Researcher: A tryptophan on a loop stands out at this site on a bacterial glyoxalase, with tyrosines and acidic residues nearby. The binder is a nanobody, numbered sequentially rather than by an antibody scheme.

The target: MGQLHHGFNYIELPSTNNAAMKQFYGAAFGWTFEDWGPTYVAIHVAGVDGGFDQESDRKPSDQGSLVILYSDDLLASEASIRSAGAEVSMPAYDFPGGRRFHFKDPSGNELAVWSAKPVMEAEG

The starting nanobody: EVQLQASGGGLVQAGGSLRLSCAASRSVSSFLLTGWYRQAPGKQRELVASIRDTGTIYYPDSVKGRFAISRDNAENTVYLQMNSLKPEDTAVYYCNTAYTVSNRFWGQGTQVTVSS

This is the structural model for those sequences.
């Protein structure tokens, strides 16, 4: 992956339980992981790398920066996060560019997922 | 880019001791995690000791009580003291560092051979 000067590059999430975090994000979104010792997990997703840090001085939060994921199919993504054990913290709503919903991960971080195509095909 | 140089391997009789060194080109206290790994022929590389930026130290059960990791921030060096060595400790030993924002860095390995 190429680095862009002053571009967003890495997202680190504080974690209360890395095993639970891996299980949730793997099941919900197909993320993959590499353990860096017992208290840090590297996250491998397209675009931007990240980590789960169980020894972070930062606390999980629903009032900090909002990480927003893109989805091709918002309904499927919502079903996936519910099946993986999370609750939707803000139900899907429309905005001019699409739709999004919010959820909390197992550590209590709030994230969102958005899609550009909220309207079903109208022809029969 | 971090450059790592592992050294201190050799041939030792069972029950003996060795001290491995890993010198880094940057401060070892600034790494998220520094660790010692080993790989025996035909086996997967396995972690045998690590130290976090927080100071947390980890050993797997196979070496706990026999191996000790330490670091010297003034010399940018991490050590692995290996005591009560067994033939099953025979492997190439690697040191490795990890950053939150970059790939993990591996040093060249050092051979440890424990004869019965």
């Amino acid at each position: 992956m190429g680095q862009l000067h002053h571009g967003f590059n890495y997202i680190e999430l504080p974690s209360t339980n890395n095993a639970a975090m891996k299980q949730f994000y793997g099941a919900a979104f197909g993320w993959t992981f590499e353990d860096w010792g017992p208290t840090y997990v590297a996250i491998h997703v397209a675009g931007v790398d990240g980590g789960f840090d169980q020894e972070s001085d930062r606390k999980p939060s629903d009032q900090g920066s909002l990480v927003i994921l893109y989805s091709d199919d918002l309904l499927a993504s919502e079903a996936s996060i519910r099946s993986a054990g999370a609750e939707v913290s803000m139900p899907a709503y429309d905005f001019p560019g699409g739709r999004r919903f919010h959820f909390k991960d197992p550590s209590g971080n709030e994230l969102a997922v958005w899609s550009a195509k909220p309207v079903m095909e109208a022809e029969g | 880019e971090v450059q790592l140089q592992a050294s201190g391997g050799g041939l030792v009789q069972a029950g003996g001791s060795l001290r491995l060194s890993c010198a880094a080109s940057r401060s070892v206290s600034s790494f998220l995690l520094t660790g010692w790994y080993r790989q025996a022929p035909g086996k997967q590389r396995e972690l045998v000791a690590s130290i976090r930026d927080t100071g947390t130290i980890y050993y797997p059960d196979s070496v706990k009580g026999r191996f000790a990791i330490s670091r010297d921030n003034a010399e940018n060096t991490v050590y692995l003291q290996m005591n009560s060595l067994k033939p099953e400790d025979t492997a190439v030993y690697y040191c490795n560092t990890a950053y939150t924002v970059s790939n993990r860095f591996w040093g060249q390995g050092t051979q440890v051979t424990v004869s019965s």

How do they meet?

Modeller: Every structure here, and every gain, loss or tie, is a computed estimate rather than a measurement. That tryptophan, the target's Trp36, lies against the nanobody's Leu32, Leu33, Ala98 and Arg104. CDR2 faces the target's Pro38, Thr39, Asp53 and Glu55, while CDR3 reaches its Tyr10, Glu34 and Tyr40. Each design mutates the parent, the best nanobody so far.

Researcher: What happens with serine in place of Thr56 in CDR2 and glutamine in place of Arg104 in CDR3?

Modeller: That design scores above the start and becomes the parent. Serine preserves the hydrogen bond to the target's Glu55. Glutamine still rests on Trp36 and exchanges a salt bridge with Glu34 for a hydrogen bond, while the nanobody's Thr100 stops packing on Tyr10. These contacts don't explain the gain, but a charge at 104 appears dispensable.

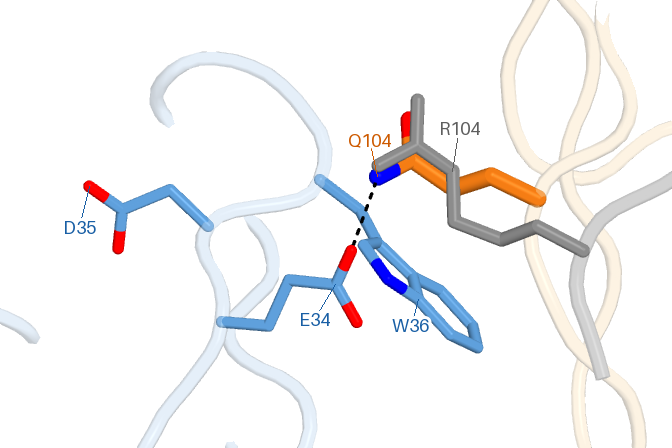
Glutamine in place of Arg104 near Glu34, Asp35 and Trp36, with the old side chain gray, the new one orange and target residues blue. Here and below, any dashes link polar atoms that lie close in one sampled model; the text follows the consensus of the predictions, so the two can differ.

Researcher: And isoleucine in place of Ser50 with tyrosine in place of Arg52, both in CDR2?

Modeller: It scores far below the parent, and no reliable binding arrangement emerges. Ser50 only grazes the target's Pro38, but Arg52 hydrogen-bonds to Thr39 and forms salt bridges with Asp53 and Glu55. Tyrosine has no positive charge to offer those acids, though isoleucine's bulk may also contribute.

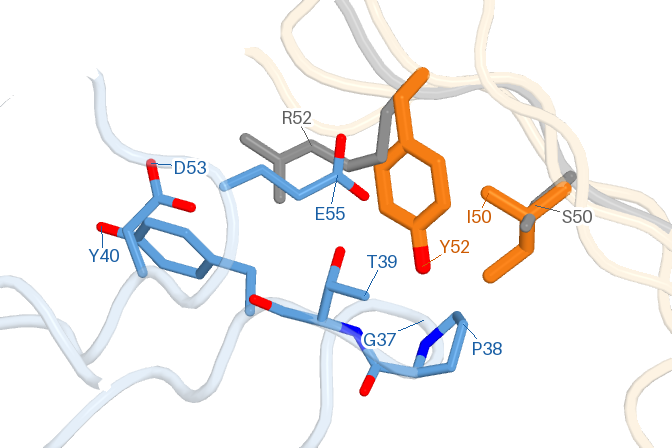
Tyrosine at 52 and isoleucine at 50, overlaid on the parent's pose near the target's Pro38, Thr39, Asp53 and Glu55.

Researcher: Staying in CDR2, what about tyrosine in place of Ser56 and valine in place of Tyr58?

Modeller: The pair scores below the parent. Valine still meets the target's Pro38, joined by the framework's Leu47. The new tyrosine leans on Thr39 and Glu55 without serine's hydrogen bond, and Glu55 also loses its salt bridge to Arg52 and hydrogen bond to Thr54. Added packing seems a poor substitute for those polar partners.

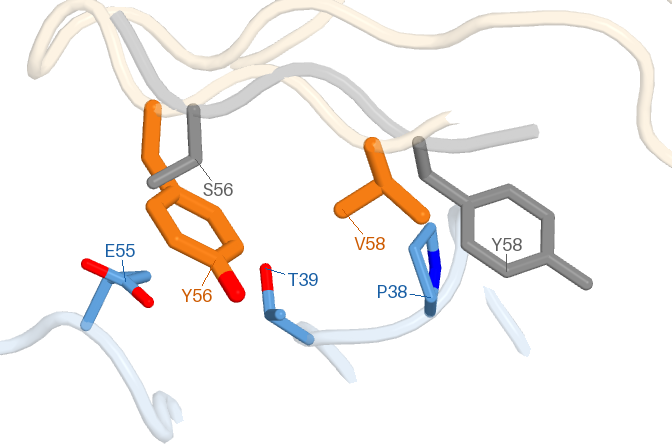
Tyrosine at 56 and valine at 58 beside the target's Pro38, Thr39 and Glu55.

Researcher: How does lysine in place of Arg52 fare, with arginine in place of Asn103 in CDR3?

Modeller: Far below the parent, with the docking left uncertain. Asn103 has only marginal contact with the target's Glu34 and Trp36. Lysine keeps the charge at 52 but lacks arginine's broad guanidinium group, which can engage several partners at once. Charge alone may be insufficient, although the mutation at 103 could share the blame.

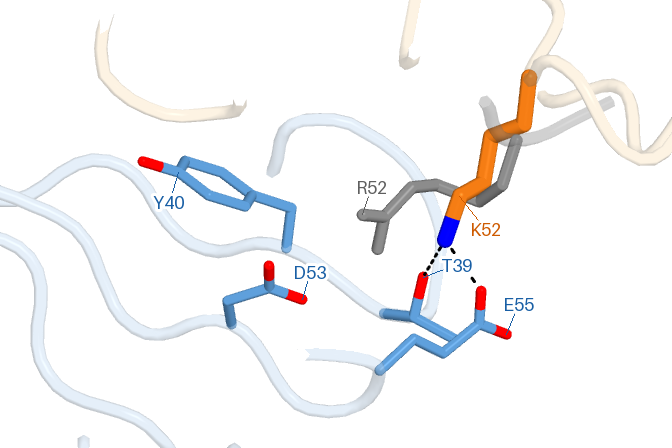
Lysine in place of Arg52, with the target's Thr39, Tyr40, Asp53 and Glu55.

Researcher: Suppose we have phenylalanine in place of Tyr58 and, in CDR3, leucine in place of Tyr99.

Modeller: The design scores about level with the parent, which stays. Phenylalanine covers the target's Pro38 as tyrosine does, suggesting the hydroxyl adds little. Position 99 just brushes Trp36 with either side chain.

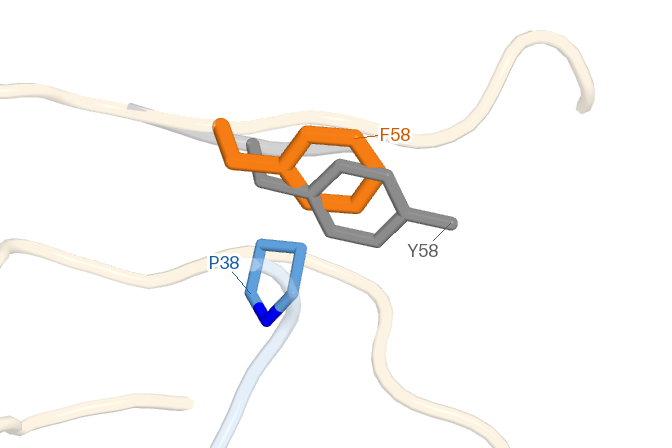
Phenylalanine in place of Tyr58 next to the target's Pro38.

Researcher: What of leucine in place of Ser56 and isoleucine in place of Thr100 in CDR3?

Modeller: Together they score below the parent. Isoleucine packs against the target's Tyr10, where threonine meets Tyr40. Leucine touches Glu55 but cannot hydrogen-bond to it, and that acid again loses its polar links to the nanobody's Arg52 and Thr54. The same disruption accompanies tyrosine at 56, so a larger side chain there probably crowds the network.

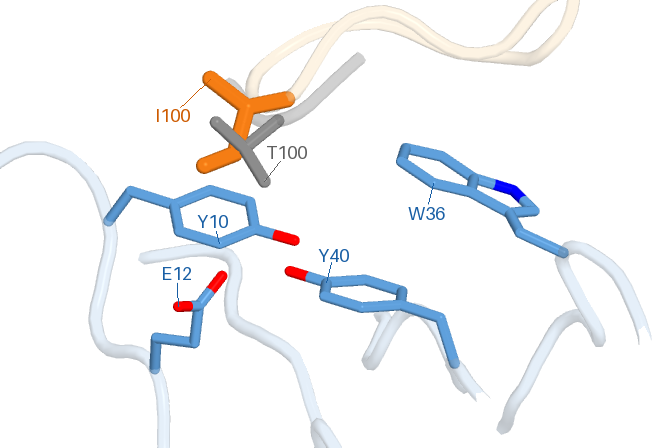
Isoleucine in place of Thr100 among the target's Tyr10, Glu12, Trp36 and Tyr40.

Researcher: And alanine in place of Arg52, with glutamate in place of Ser102 in CDR3?

Modeller: This scores far below the parent and yields no dependable model of the complex. A methyl group cannot replace arginine's bonds to the target's Thr39, Asp53 and Glu55. Ser102 merely skims Trp36, but glutamate there brings negative charge toward an acidic surface, so both mutations could hurt.

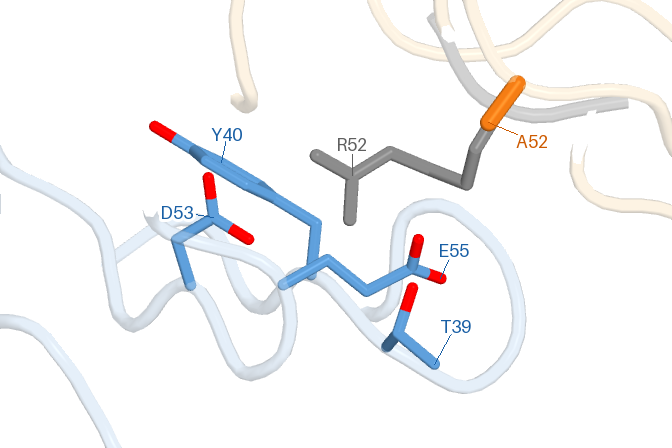
Alanine in place of Arg52, overlaid on the parent's pose by the target's Thr39, Tyr40, Asp53 and Glu55.

Researcher: Where does isoleucine in place of Ser56 land, paired with leucine in place of Ala98 in CDR3?

Modeller: It scores far below the parent, without a trustworthy pose. Ala98 sits directly against the target's Trp36, perhaps leaving no room for leucine. Isoleucine also removes the hydroxyl that bonds to Glu55.

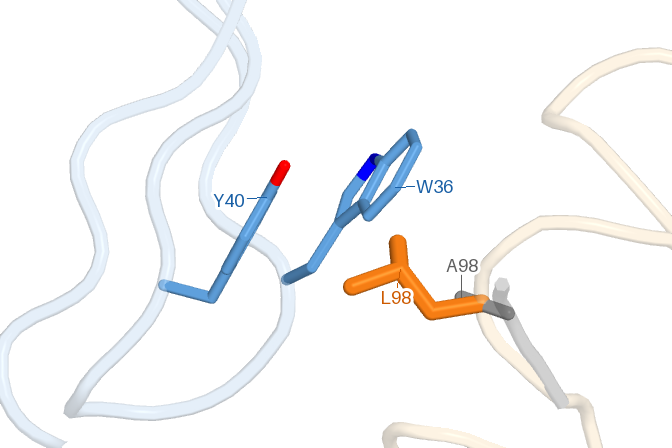
Leucine in place of Ala98, overlaid on the parent's pose near the target's Trp36 and Tyr40.

Researcher: What comes of glutamate in place of Tyr58 and lysine in place of Ser102?

Modeller: A score below the parent's. Lysine finds new partners, a hydrogen bond to the target's Asn9 and a salt bridge to Asp49. Glutamate maintains contact with Pro38 but puts its negative charge close to Glu55, and that repulsion plausibly outweighs whatever lysine adds.

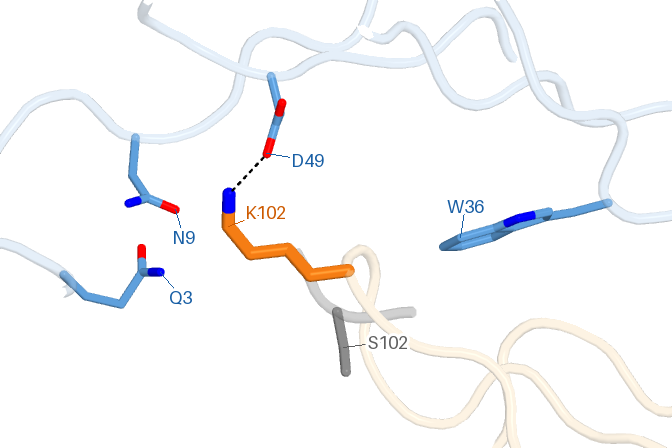
Lysine in place of Ser102, with the target's Asn9, Trp36 and Asp49.

Researcher: Take tyrosine in place of Thr54 in CDR2 and alanine in place of Val101 in CDR3.

Modeller: The result scores below the parent. Threonine packs on and hydrogen-bonds to the target's Glu55, whereas tyrosine makes no lasting contact. Alanine still touches Tyr10, with less surface to offer, and the nanobody's Thr100 leaves Tyr40. Both ends of the interface appear to loosen.

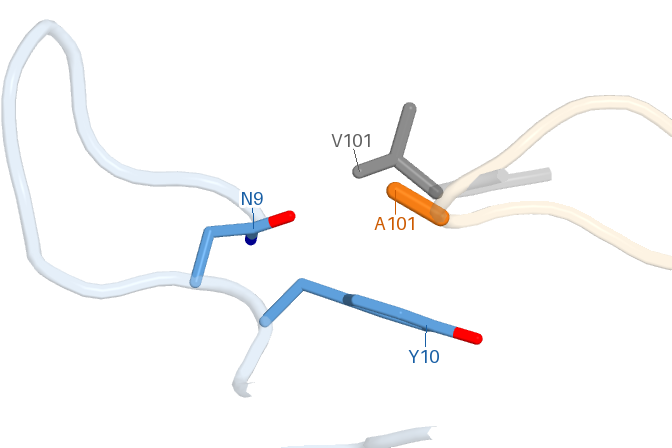
Alanine in place of Val101 near the target's Asn9 and Tyr10.

Researcher: How about tyrosine in place of Arg52 together with tyrosine in place of Thr100?

Modeller: The combination scores far below the parent, and its placement is unresolved. Arginine's salt bridges are forfeited, and a large ring replaces the threonine beside the target's Tyr40. Every replacement of Arg52 so far ends this way, which points to that arginine as an anchor, although each comes with another mutation.

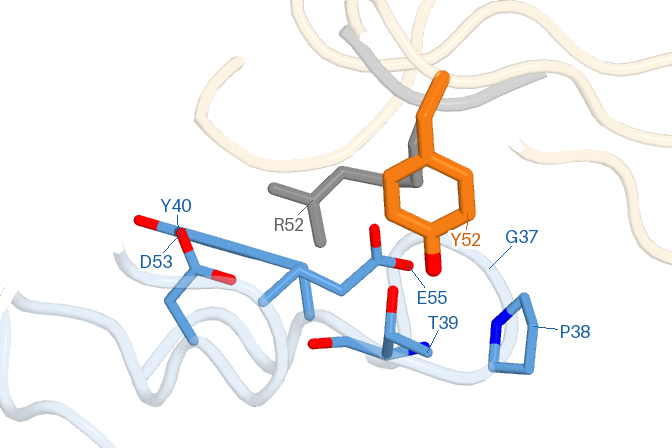
Tyrosine in place of Arg52, overlaid on the parent's pose beside the target's Thr39, Tyr40, Asp53 and Glu55.

Researcher: And lysine in place of Thr54 with tyrosine in place of Gln104?

Modeller: That scores below the parent. Lysine bonds to the backbone of the target's Glu55 and reaches Asp57 for a salt bridge, replacing threonine's close fit against Glu55. Tyrosine stays on Trp36 but drops the hydrogen bond to Glu34, and the nanobody's Thr100 loses Tyr40. The new salt bridge apparently doesn't repay these losses.

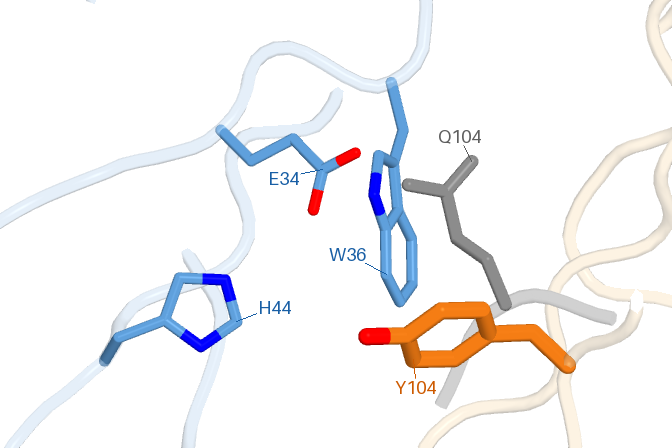
Tyrosine in place of Gln104 near the target's Glu34, Trp36 and His44, with the parent overlaid on the new pose.

Researcher: What does asparagine in place of Leu33 in CDR1 do, alongside arginine in place of Thr100?

Modeller: It scores above the parent and takes over that role. Where threonine packs on the target's Tyr40, arginine lies along Glu12 and forms salt bridges with it and Asp53. Asparagine keeps Trp36 while giving up Gly37. Elsewhere, the nanobody's Leu47 meets Pro38 and Arg52 bonds to the Thr39 backbone. A long, positive side chain between acids is the likeliest explanation, though neither mutation appears alone.

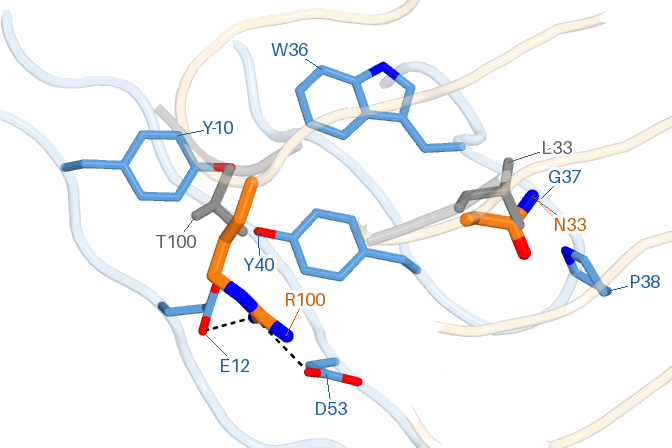
Arginine at 100 and asparagine at 33, with the target's Glu12, Trp36, Gly37, Tyr40 and Asp53.

Researcher: From there, what about arginine in place of Leu32 and leucine in place of Asn33, both in CDR1?

Modeller: The design scores below its parent. Both positions still touch the target's Trp36, and the new arginine packs on Tyr40, hydrogen-bonds to it and pairs with Glu12. However, the nanobody's Arg100 stops packing on Glu12, Leu47 leaves Pro38, and Arg52 loses its backbone bond. The arginines at 32 and 100 may compete for one acid, or asparagine may suit 33 better.

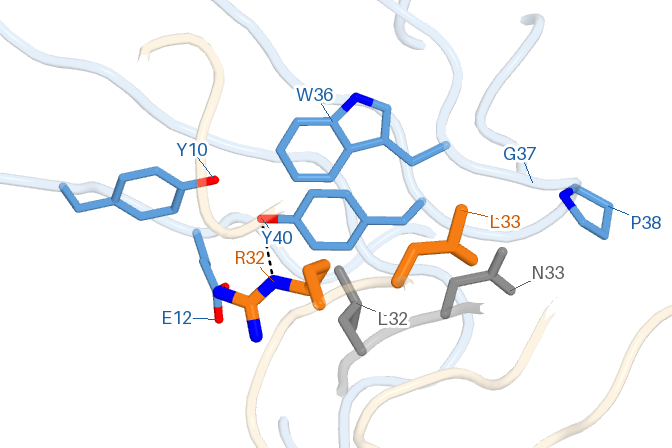
Arginine at 32 and leucine at 33 near the target's Glu12, Trp36 and Tyr40.

Researcher: And isoleucine in place of Val28 with isoleucine in place of Thr34, also in CDR1?

Modeller: This one scores above the parent and is carried forward. Neither position has a persistent target contact before or after, so the interface offers no explanation. Better packing within the nanobody is one possibility.

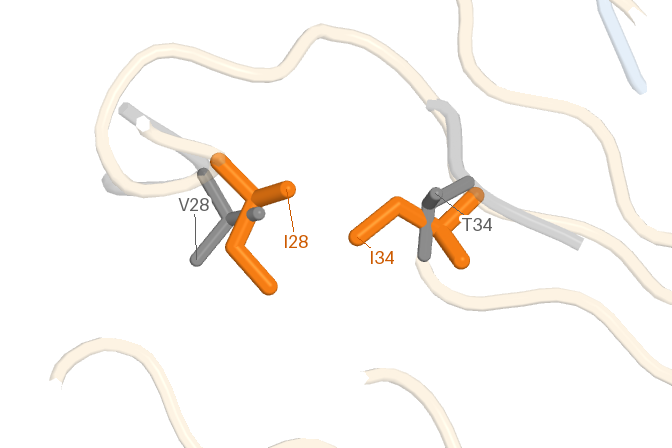
Isoleucines in place of Val28 and Thr34, with no target residue near enough to draw.

Researcher: In CDR3, how do glutamate in place of Ala98 and aspartate in place of Val101 compare?

Modeller: They score far below the parent. Glutamate remains on the target's Trp36 but sits near the like-charged Glu34, and aspartate hardly reaches Tyr10, which valine packs against. The nanobody's Ser102 gains a hold on Asp49, yet Asn33 loses Trp36, Leu47 loses Pro38 and Arg52 loses its backbone bond. Acids seem ill suited to aromatic surfaces bordered by negative charge.

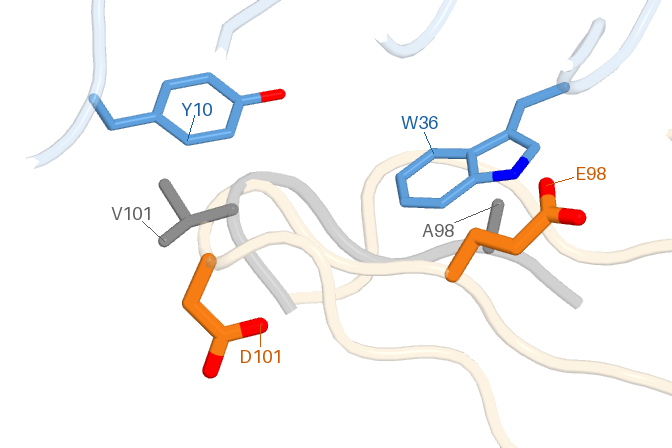
Glutamate at 98 and aspartate at 101 by the target's Tyr10 and Trp36.

Researcher: What follows from glycine in place of Ser50 and isoleucine in place of Ser102?

Modeller: A design that scores below the parent. Glycine gives up a faint contact with the target's Pro38, and isoleucine is as peripheral to Trp36 as serine. The nanobody's Asn33 trades packing on Trp36 for a bond to its backbone, while Arg52 regains a salt bridge with Glu55. The contacts leave the drop largely unexplained.

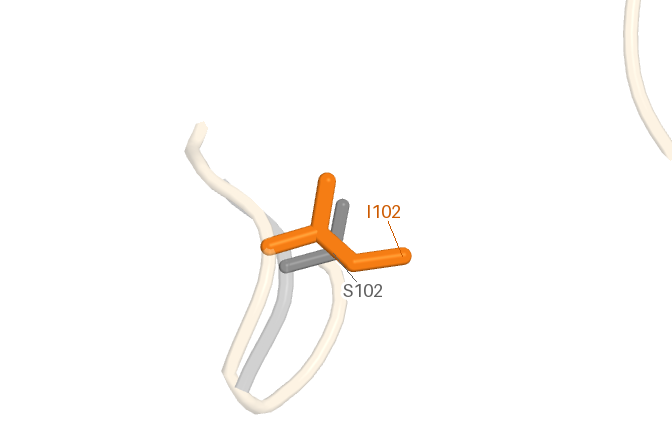
Isoleucine in place of Ser102, with no target residue close enough to show.

Researcher: And asparagine in place of Ser50 with tyrosine in place of Val101?

Modeller: That scores below the parent too. Asparagine packs on the target's Pro38 more fully than serine, and tyrosine retains Tyr10. But the nanobody's Asn33 again swaps its Trp36 packing for a backbone bond, and Arg52 lets go of the Thr39 backbone. The larger side chains may nudge the nanobody out of position.

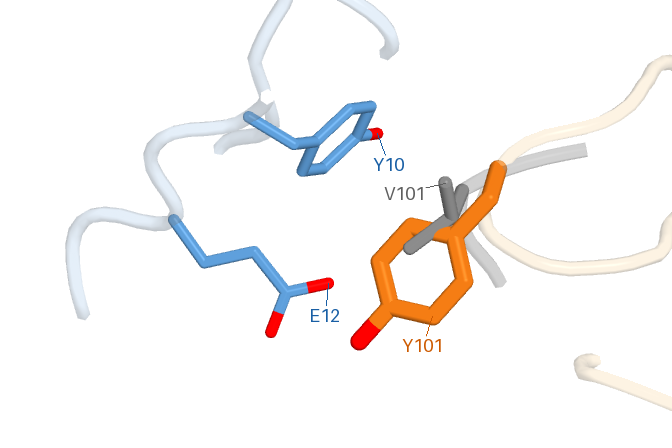
Tyrosine in place of Val101 beside the target's Tyr10 and Glu12.

Researcher: Which design comes out best overall?

Modeller: The one carrying Ile28, Asn33, Ile34, Ser56, Arg100 and Gln104. It scores far above the start, with a confidently predicted interface.

Its sequence: EVQLQASGGGLVQAGGSLRLSCAASRSISSFLNIGWYRQAPGKQRELVASIRDTGSIYYPDSVKGRFAISRDNAENTVYLQMNSLKPEDTAVYYCNTAYRVSNQFWGQGTQVTVSS

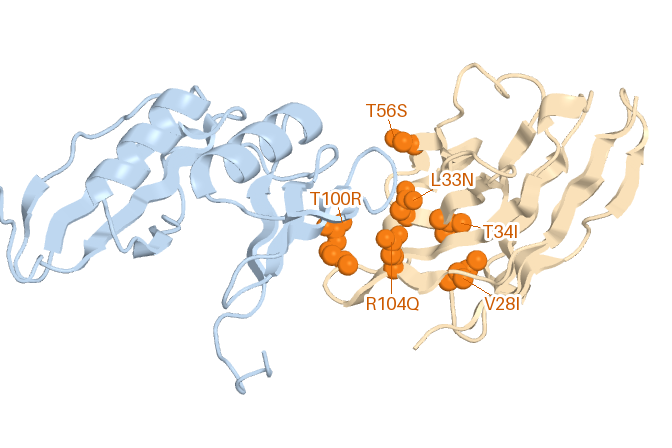
The whole final complex, with the target pale blue, the nanobody pale orange and side chains that differ from the start as orange spheres.

Researcher: So what does this target want from a binder?

Modeller: The predictions favor a close fit around its Trp36 and well-placed partners for its acids, bearing in mind that every mutation comes paired. On the nanobody, that means arginine at 52 for the target's Thr39 and Asp53, arginine at 100 for Glu12 and Asp53, and small hydroxyl side chains at 54 and 56 for Glu55. Leu32, Asn33, a small Ala98 and Gln104 surround the tryptophan, with the glutamine also bonding to Glu34 and the Asp35 backbone. An aromatic ring at 58, helped by Leu47, suits the target's Pro38, and valine at 101 suits Tyr10.

They disfavor replacing Arg52, even with lysine, adding bulk at 54, 56 or 98, changing Ser50, and putting acids at 58, 98 or 101. An extra salt bridge is not expected to improve binding if it costs the contacts already in place.